Designing an antibody Fv against a bacterial Ada-domain protein

The target is a bacterial Ada DNA repair metal-binding domain-containing protein, possibly a single domain of it: MIYHHSNLNEKEVRTLIRKGEIILAGHKRLKIYGTLKCTSGKRMKKENRVFFNSENEAQKLGFRPCGHCMRVAYKEWKDGFVHQSNKP

The starting binder is an antibody Fv with heavy and light variable domains: VH: EVKLLESGPGLVAPSESLSITCTISGFSLSLYEISWIRQPPGKGLEWLGVIDIEGQTFFNSLFKSRLSITRDNSKSQVFLEMDSLQTDDTAMYYCAKGLDEGSIEYWGQGTSVTVSS VL: EIVMTQSPKFMSTSIGDRVNITCKATQNVEEYVTWYQQKPGQSPQALIFLADDRYTGVPARFTGSGSGTDFTLTINNVKSEDLADYFCLQEYDEIDTFGSGTKLEIK

Structure prediction before any mutation:
């Protein structure tokens, strides 16, 4: 389930994080997701920020991992390794 | 391949304005921020400012009153404007791109600007 | 605005030595420090991001450490090609700030 930051107040965001409903953040226009503390989105407007409950959910919605805070996942995404179903 | 190329006037008279163009290829300005950095001869790096994917700008407080950054996504160009140049504004000027929003990884080769009469 | 104080300003070392370069921030910047190398006549090249993560292709003899306000770039087994200026950059807030720089010379 995708959450839009613009629809949530600060208390709601903290509650969802505490419940484990939000573990990742993303930029809805750039289609990049990262950890909740990633600094790469420090200038991101609230209207562009979304939240995810899993990496799998973010990837299914077409988001790629951040190249800094999710370096391992980014390298796998870039190389296509994660999405290869059988052999090339 | 990611490339950034700065193009500027080379020589500027004191009190005049500077205009530098950063021409990019290998990525889209709609997806990545462009930062501007300068380096006076024999000195360190000075972060000047950034234009983000939404066109918002953020500037070093020391230069904020003299700086403007704009872009033209259709031409793949970002523009740095600086007013009221003095001799201590003589420097190598760089534009740079990060891997993701807010990071600085890929640098242009820089363009030299000399402020002299 | 966050000030990054870098030391030493100059360092002269020998091939094979171990070198430490430090940056201190005026406030907590967590892990959001990037280190750059600038060889003579060249643009800066990124070495380390998030305080301790090497960029692809950076030799393992370069290591970063620290968090909060104190950060260190360590160069083990210095080689002649390590002759360069080194800079830290904080990327914690909306305004990025470079450290003052360290000139590394090889004896």
């Amino acid at each position: 389930m995708i959450y839009h930051h613009s629809n949530l107040n600060e208390k709601e965001v903290r509650t969802l994080i505490r419940k484990g409903e939000i573990i990742l953040a993303g930029h809805k226009r750039l289609k990049i997701y990262g950890t909740l503390k990633c600094t790469s989105g420090k200038r991101m407007k609230k209207e562009n920020r979304v939240f995810f409950n899993s990496e799998n959910e973010a990837q299914k919605l077409g988001f790629r991992p951040c190249g800094h805070c999710m370096r391992v996942a980014y390298k796998e995404w870039k190389d296509g390794f994660v999405h290869q179903s059988n052999k090339p | 391949e990611v490339k950034l190329l700065e193009s500027g006037p080379g020589l500027v008279a004191p009190s005049e304005s500077l205009s530098i163009t950063c021409t990019i290829s290998g990525f889209s300005l709609s997806l990545y921020e462009i930062s501007w950095i300068r380096q006076p001869p024999g000195k360190g790096l000075e972060w000047l400012g950034v234009i983000d994917i939404e066109g918002q700008t953020f500037f070093n407080s020391l230069f904020k009153s003299r700086l403007s950054i704009t872009r033209d996504n259709s031409k793949s160009q970002v523009f740095l404007e600086m007013d009221s140049l003095q001799t201590d504004d003589t420097a190598m000027y760089y534009c740079a791109k990060g891997l993701d929003e807010g990071s600085i990884e890929y640098w242009g080769q820089g363009t030299s600007v000399t402020v002299s009469s | 605005e966050i000030v990054m104080t870098q030391s030493p300003k100059f360092m002269s070392t020998s091939i094979g030595d171990r070198v430490n370069i430090t940056c201190k921030a005026t406030q907590n910047v967590e892990e959001y420090v990037t280190w750059y190398q600038q060889k003579p006549g060249q643009s800066p090249q990124a070495l380390i991001f998030l305080a301790d993560d090497r960029y692809t292709g950076v030799p393992a003899r370069f290591t970063g450490s620290g968090s909060g306000t104190d950060f260190t770039l360590t160069i083990n087994n210095v080689k002649s090609e390590d002759l360069a200026d080194y800079f830290c950059l904080q990327e914690y807030d909306e305004i990025d700030t470079f450290g003052s720089g360290t000139k590394l010379e090889i004896k």

Numbering runs sequentially along each chain. All structures and binding outcomes here are computed from models of the complex, not measured.

The site is rich in positive charge, with target R29, K37, K42, R43, K45, R64 and R71 lying among L30, I32, Y33, M44, H68 and several cysteines. At the start, heavy E33 and light D96 form salt bridges with target R43, and heavy D100 forms one with target R64. Each variant is compared with the parent, the best design so far.

1. The heavy chain takes E to D at position 54, Q to D at 56, L to E at 99 and E to F at 101. Heavy E54 pairs with target R29 and contacts K45 and N48, Q56 meets target K45 and the R43 backbone, and L99 and E101 only graze the target. Predicted affinity is higher, and this variant becomes the parent. In a shifted pose, both new aspartates pair with target K45, and D54 keeps the R29 bridge. Heavy E99 rests on target G67 and H68, while F101 nestles among target H27, I32, Y33, C38, T39, M44 and C66. Charge pairing and a buried ring plausibly outweigh lost light-chain hydrogen bonds to target K42, though no single replacement can be credited.

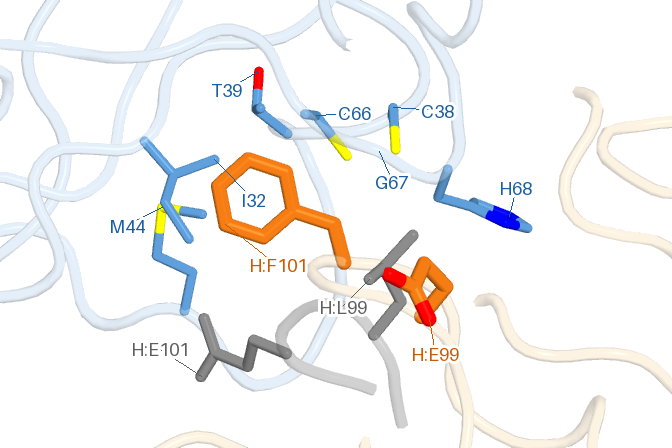
Heavy E to F at 101 and L to E at 99 near target I32, M44, C66 and H68, with old side chains gray, new ones orange and target residues blue. The close-ups each come from a single predicted structure, whose polar contacts are dashed; a bond that most other predictions lack is treated as absent in the text.

2. The replacements are heavy Y to G at position 32, F to D at 101 and G to T at 102, with light F to S at 49. Heavy F101 fills its pocket, light F49 lies against target H68, and the other two make only glancing contact. Predicted binding is reduced. The pose moves, D101 merely brushes the pocket, and the other new residues make no stable contact. Trading aromatic packing for small polar groups is a likely cost.

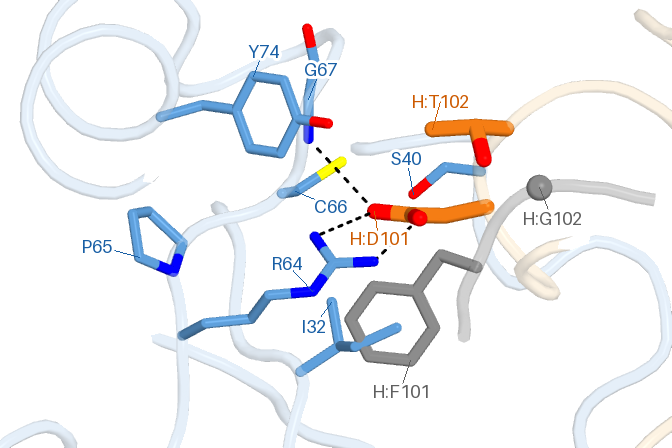
Heavy F to D at 101 and G to T at 102 near target I32, S40 and C66, with the parent overlaid on the new pose.

3. This variant has heavy D to L at position 54, F to Y at 101 and G to R at 102, with light E to M at 94. Heavy D54 bridges target R29 and K45, F101 occupies the pocket, G102 skims target H68, and light E94 hydrogen-bonds to the target R43 backbone. Predicted affinity is far lower. No reliable pose emerges, but removing acids and adding arginine would be expected to suit this positive surface poorly.

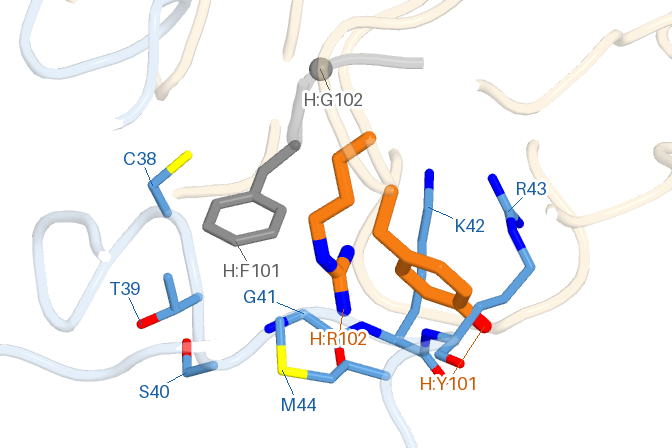
Heavy F to Y at 101 and G to R at 102, overlaid on the parent's pose near target C38, T39, R43 and M44.

4. The heavy chain takes L to K at position 31, where the leucine leans on target L30. Predicted binding is essentially unchanged, and the parent stays. Lysine keeps the contact, probably because its hydrocarbon stem can stand in for leucine.

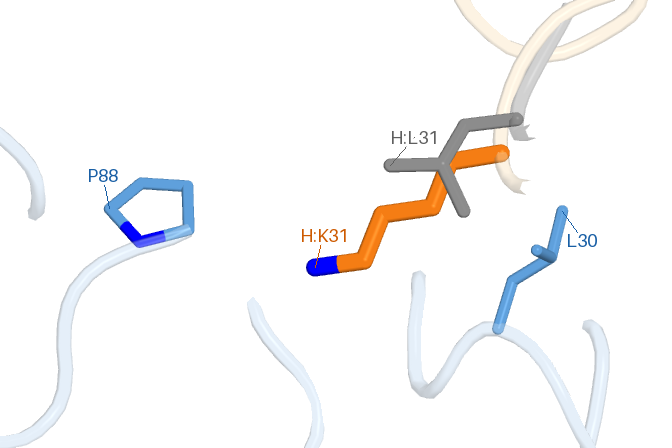
Heavy L to K at 31 with target L30 and P88.

5. Heavy D to E at position 56, F to Y at 101 and G to S at 102 come with light Y to P at 32. Heavy D56 pairs with target K45, F101 is in the pocket and G102 is near target H68. Light Y32 hydrogen-bonds to target S40 and the K37 backbone. The set is predicted to diminish binding. Its pose is uncertain, so the cause is open, although the pocket may have little room for a tyrosine hydroxyl.

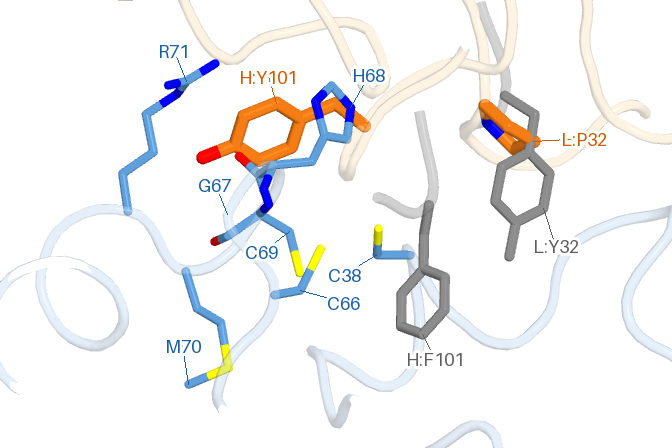
Heavy F to Y at 101 and light Y to P at 32, overlaid on the parent's pose near target C38, C66 and H68.

6. The replacements are heavy D to N at position 54, D to V at 100 and S to N at 103, with light Y to L at 55. Heavy D54 pairs with target R29 and K45, D100 holds target R64 and the G67 backbone, and S103 grazes target R43. Light Y55 sits against target H68. Predicted binding is sharply reduced. The model cannot place the binder with confidence, and losing acids that formed salt bridges is a plausible cause.

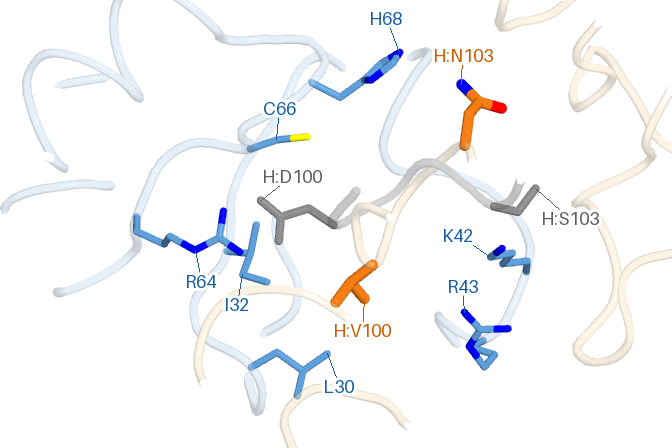
Heavy D to V at 100 and S to N at 103 with target I32, R43, R64 and C66.

7. Heavy D to N at position 54 is paired with light Y to V at 32. The aspartate serves target R29 and K45, and the tyrosine target K37 and S40. Predicted affinity is lower, with no dependable pose. Asparagine keeps aspartate's shape but not its charge, which may matter here, though the valine could also contribute.

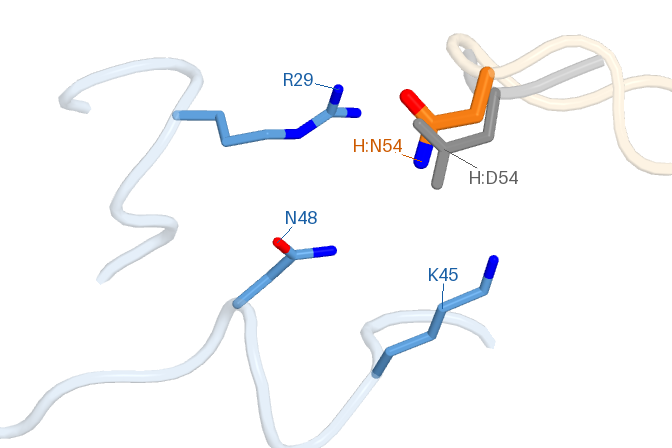
Heavy D to N at 54, overlaid on the parent's pose near target R29, K45 and N48.

8. Light Y to P at position 32 is tested alone, replacing the ring that contacts target K37 and S40. It is predicted to boost binding and is carried forward. Proline makes no lasting target contact, while light E94 gains packing against target K42. The contacts explain little, but proline may favor a useful loop shape. The loss in variant 5 therefore probably involves its heavy-chain replacements.

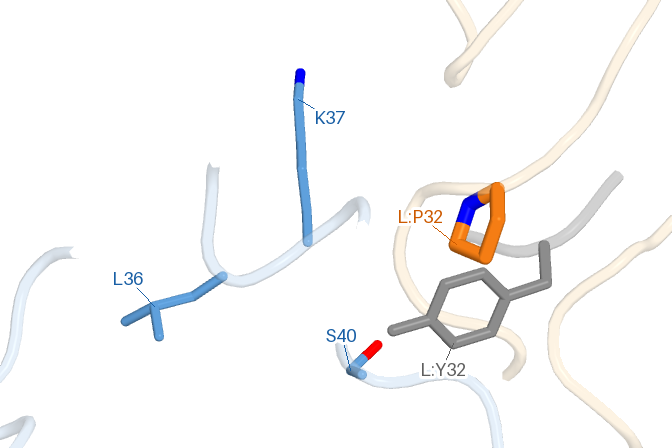
Light Y to P at 32 with target L36, K37 and S40.

9. The light chain takes Y to F at position 55 and D to N at 96. Y55 lies on target H68, and D96 forms a salt bridge with target R43. Predicted binding is improved, making this the new parent. F55 only brushes target R71, and N96 hydrogen-bonds to target R43. Elsewhere, light D52 gains a bridge to target K37, light F49 reaches target C69 and heavy E99 meets target H68, while some other packing is lost. The benefit may lie in this rearrangement and cannot be assigned to either replacement.

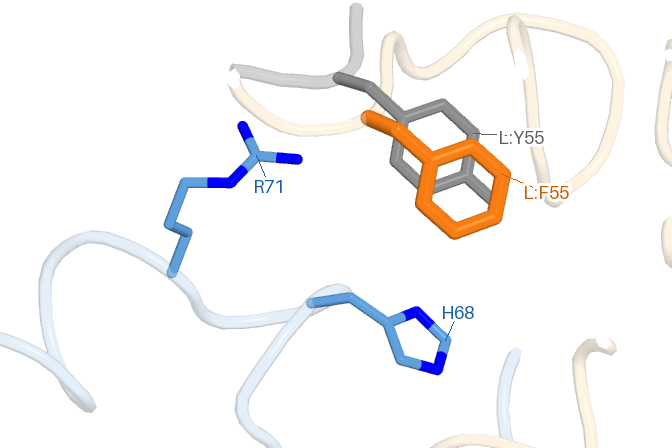
Light Y to F at 55 with target H68 and R71.

10. Heavy D to W at position 100 comes with light F to M at 49. Heavy D100 pairs with target R64 and contacts I32, C66 and G67, while light F49 covers target H68 and C69. Predicted affinity falls steeply, and no trustworthy pose is found. Tryptophan removes a charge and adds bulk at a closely surrounded position, a likely problem, though the lost light-chain ring may also count.

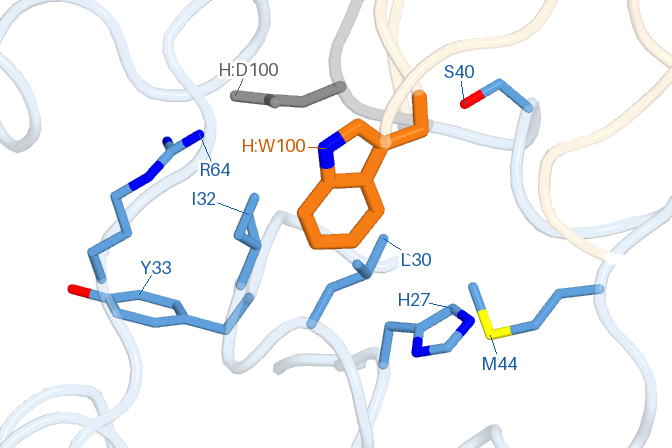
Heavy D to W at 100 with target I32, Y33, M44 and R64.

11. The light chain takes L to F at position 50, where leucine packs against target K37 and C38. This is predicted to diminish binding. Phenylalanine touches the same residues, but light F49 loses target C69. The larger ring may simply fit less well.

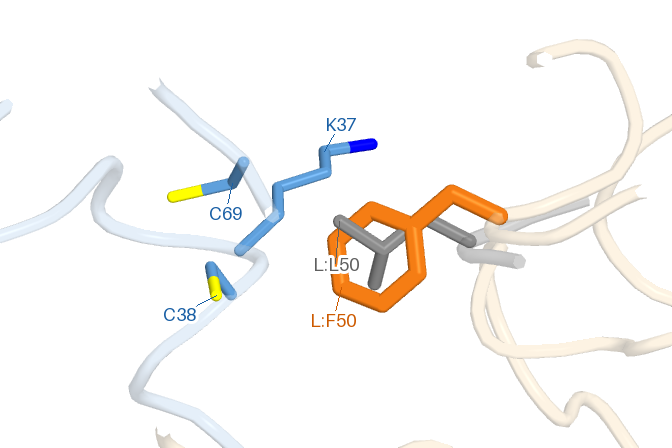
Light L to F at 50 with target K37, C38 and C69.

12. Light L to F at position 50 is joined by light D to Q at 52. Both old residues meet target K37, the leucine by packing and the aspartate by a salt bridge. Predicted binding is reduced. Q52 makes no stable contact, and light F49 again loses target C69. Since F50 is unfavorable alone, the cost of the missing bridge is unclear.

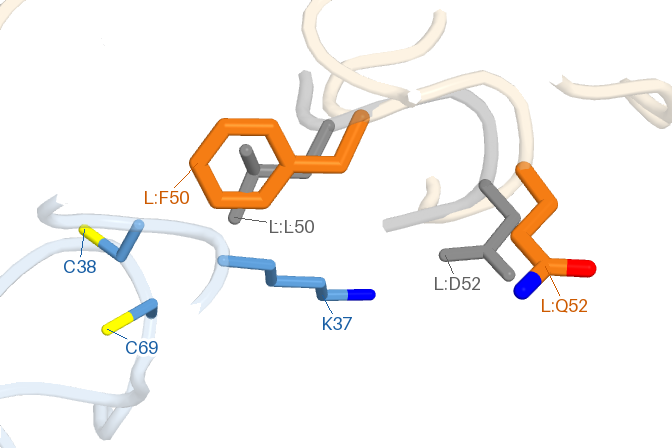
Light L to F at 50 and D to Q at 52 with target K37, C38 and C69.

13. Heavy I to G at position 53 accompanies light L to F at 50. The isoleucine rests on target L30, and the leucine on target K37 and C38. Predicted affinity is much lower. F50 keeps its partners, but G53 loses contact, and new contacts from heavy L31 and Y32 do not compensate. The drop exceeds that of F50 alone, suggesting that isoleucine matters through nonpolar packing or by steadying its loop.

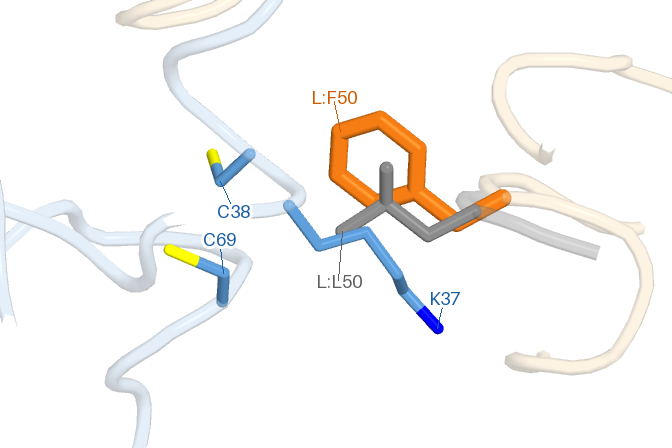
Light L to F at 50 beside target K37, C38 and C69.

14. The heavy chain takes D to W at position 52 and F to Y at 58. D52 pairs with target K45, and F58 lies against target R43. Predicted binding is greatly reduced, and the pose is unresolved. A bulky ring in the acidic cluster around target K45 looks the harsher change, but neither is tested alone.

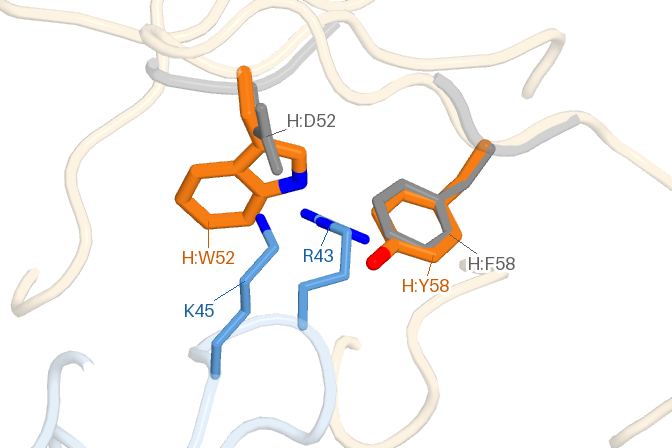
Heavy F to Y at 58 and D to W at 52, overlaid on the parent's pose near target R43 and K45.

15. Light L to F at position 50 is combined with light Y to H at 92. L50 contacts target K37 and C38, while Y92 packs against target S40 and K42 and shares a backbone hydrogen bond with K42. Predicted affinity is lower. F50 keeps its contacts, and H92 retains only the K42 packing. That may weaken the interface, but F50 alone could account for the result.

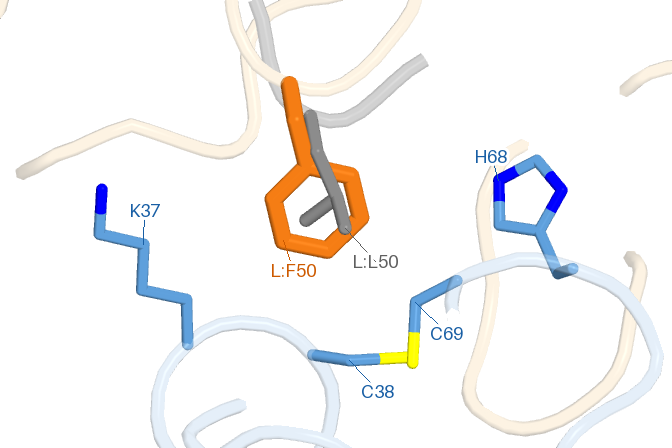
Light L to F at 50 with target K37, C38, H68 and C69.

The best design overall is variant 9, which also carries the replacements of variants 1 and 8. Its predicted binding is much better than that of the start, and its modelled interface is moderately confident.

Final sequence: VH: EVKLLESGPGLVAPSESLSITCTISGFSLSLYEISWIRQPPGKGLEWLGVIDIDGDTFFNSLFKSRLSITRDNSKSQVFLEMDSLQTDDTAMYYCAKGEDFGSIEYWGQGTSVTVSS VL: EIVMTQSPKFMSTSIGDRVNITCKATQNVEEPVTWYQQKPGQSPQALIFLADDRFTGVPARFTGSGSGTDFTLTINNVKSEDLADYFCLQEYDEINTFGSGTKLEIK

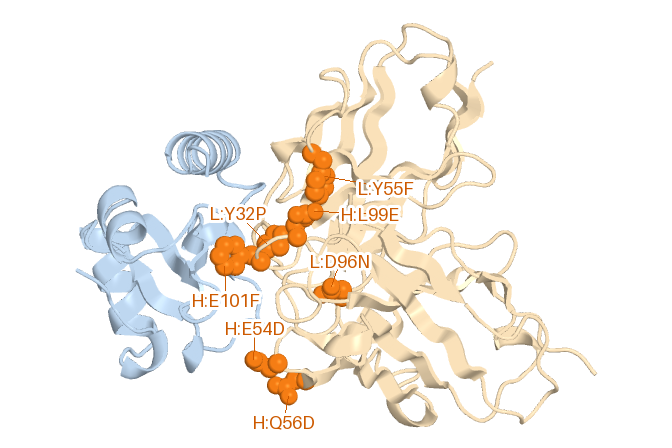
The final complex, with the target pale blue, the binder pale orange and side chains that differ from the start as orange spheres.

The predictions favor acids facing the target's positive residues: heavy D52, D54 and D56 around target K45, with D54 also reaching R29, heavy D100 at target R64, and heavy E33 at target R43. Not every polar partner needs a charge, since neutral light N96 also serves target R43.

They also favor well-fitted nonpolar groups: heavy F101 in the pocket lined by target I32, Y33, M44 and C66, heavy I53 on target L30, light F49 on target H68 and C69, and light L50 on target K37 and C38. Proline is preferred to tyrosine at light 32, and heavy 31 tolerates lysine.

The clearest things to avoid are phenylalanine at light 50 and glycine at heavy 53. On weaker evidence from combined replacements, the predictions also disfavor removing the acids at heavy 52, 54 or 100, or making heavy 101 more polar.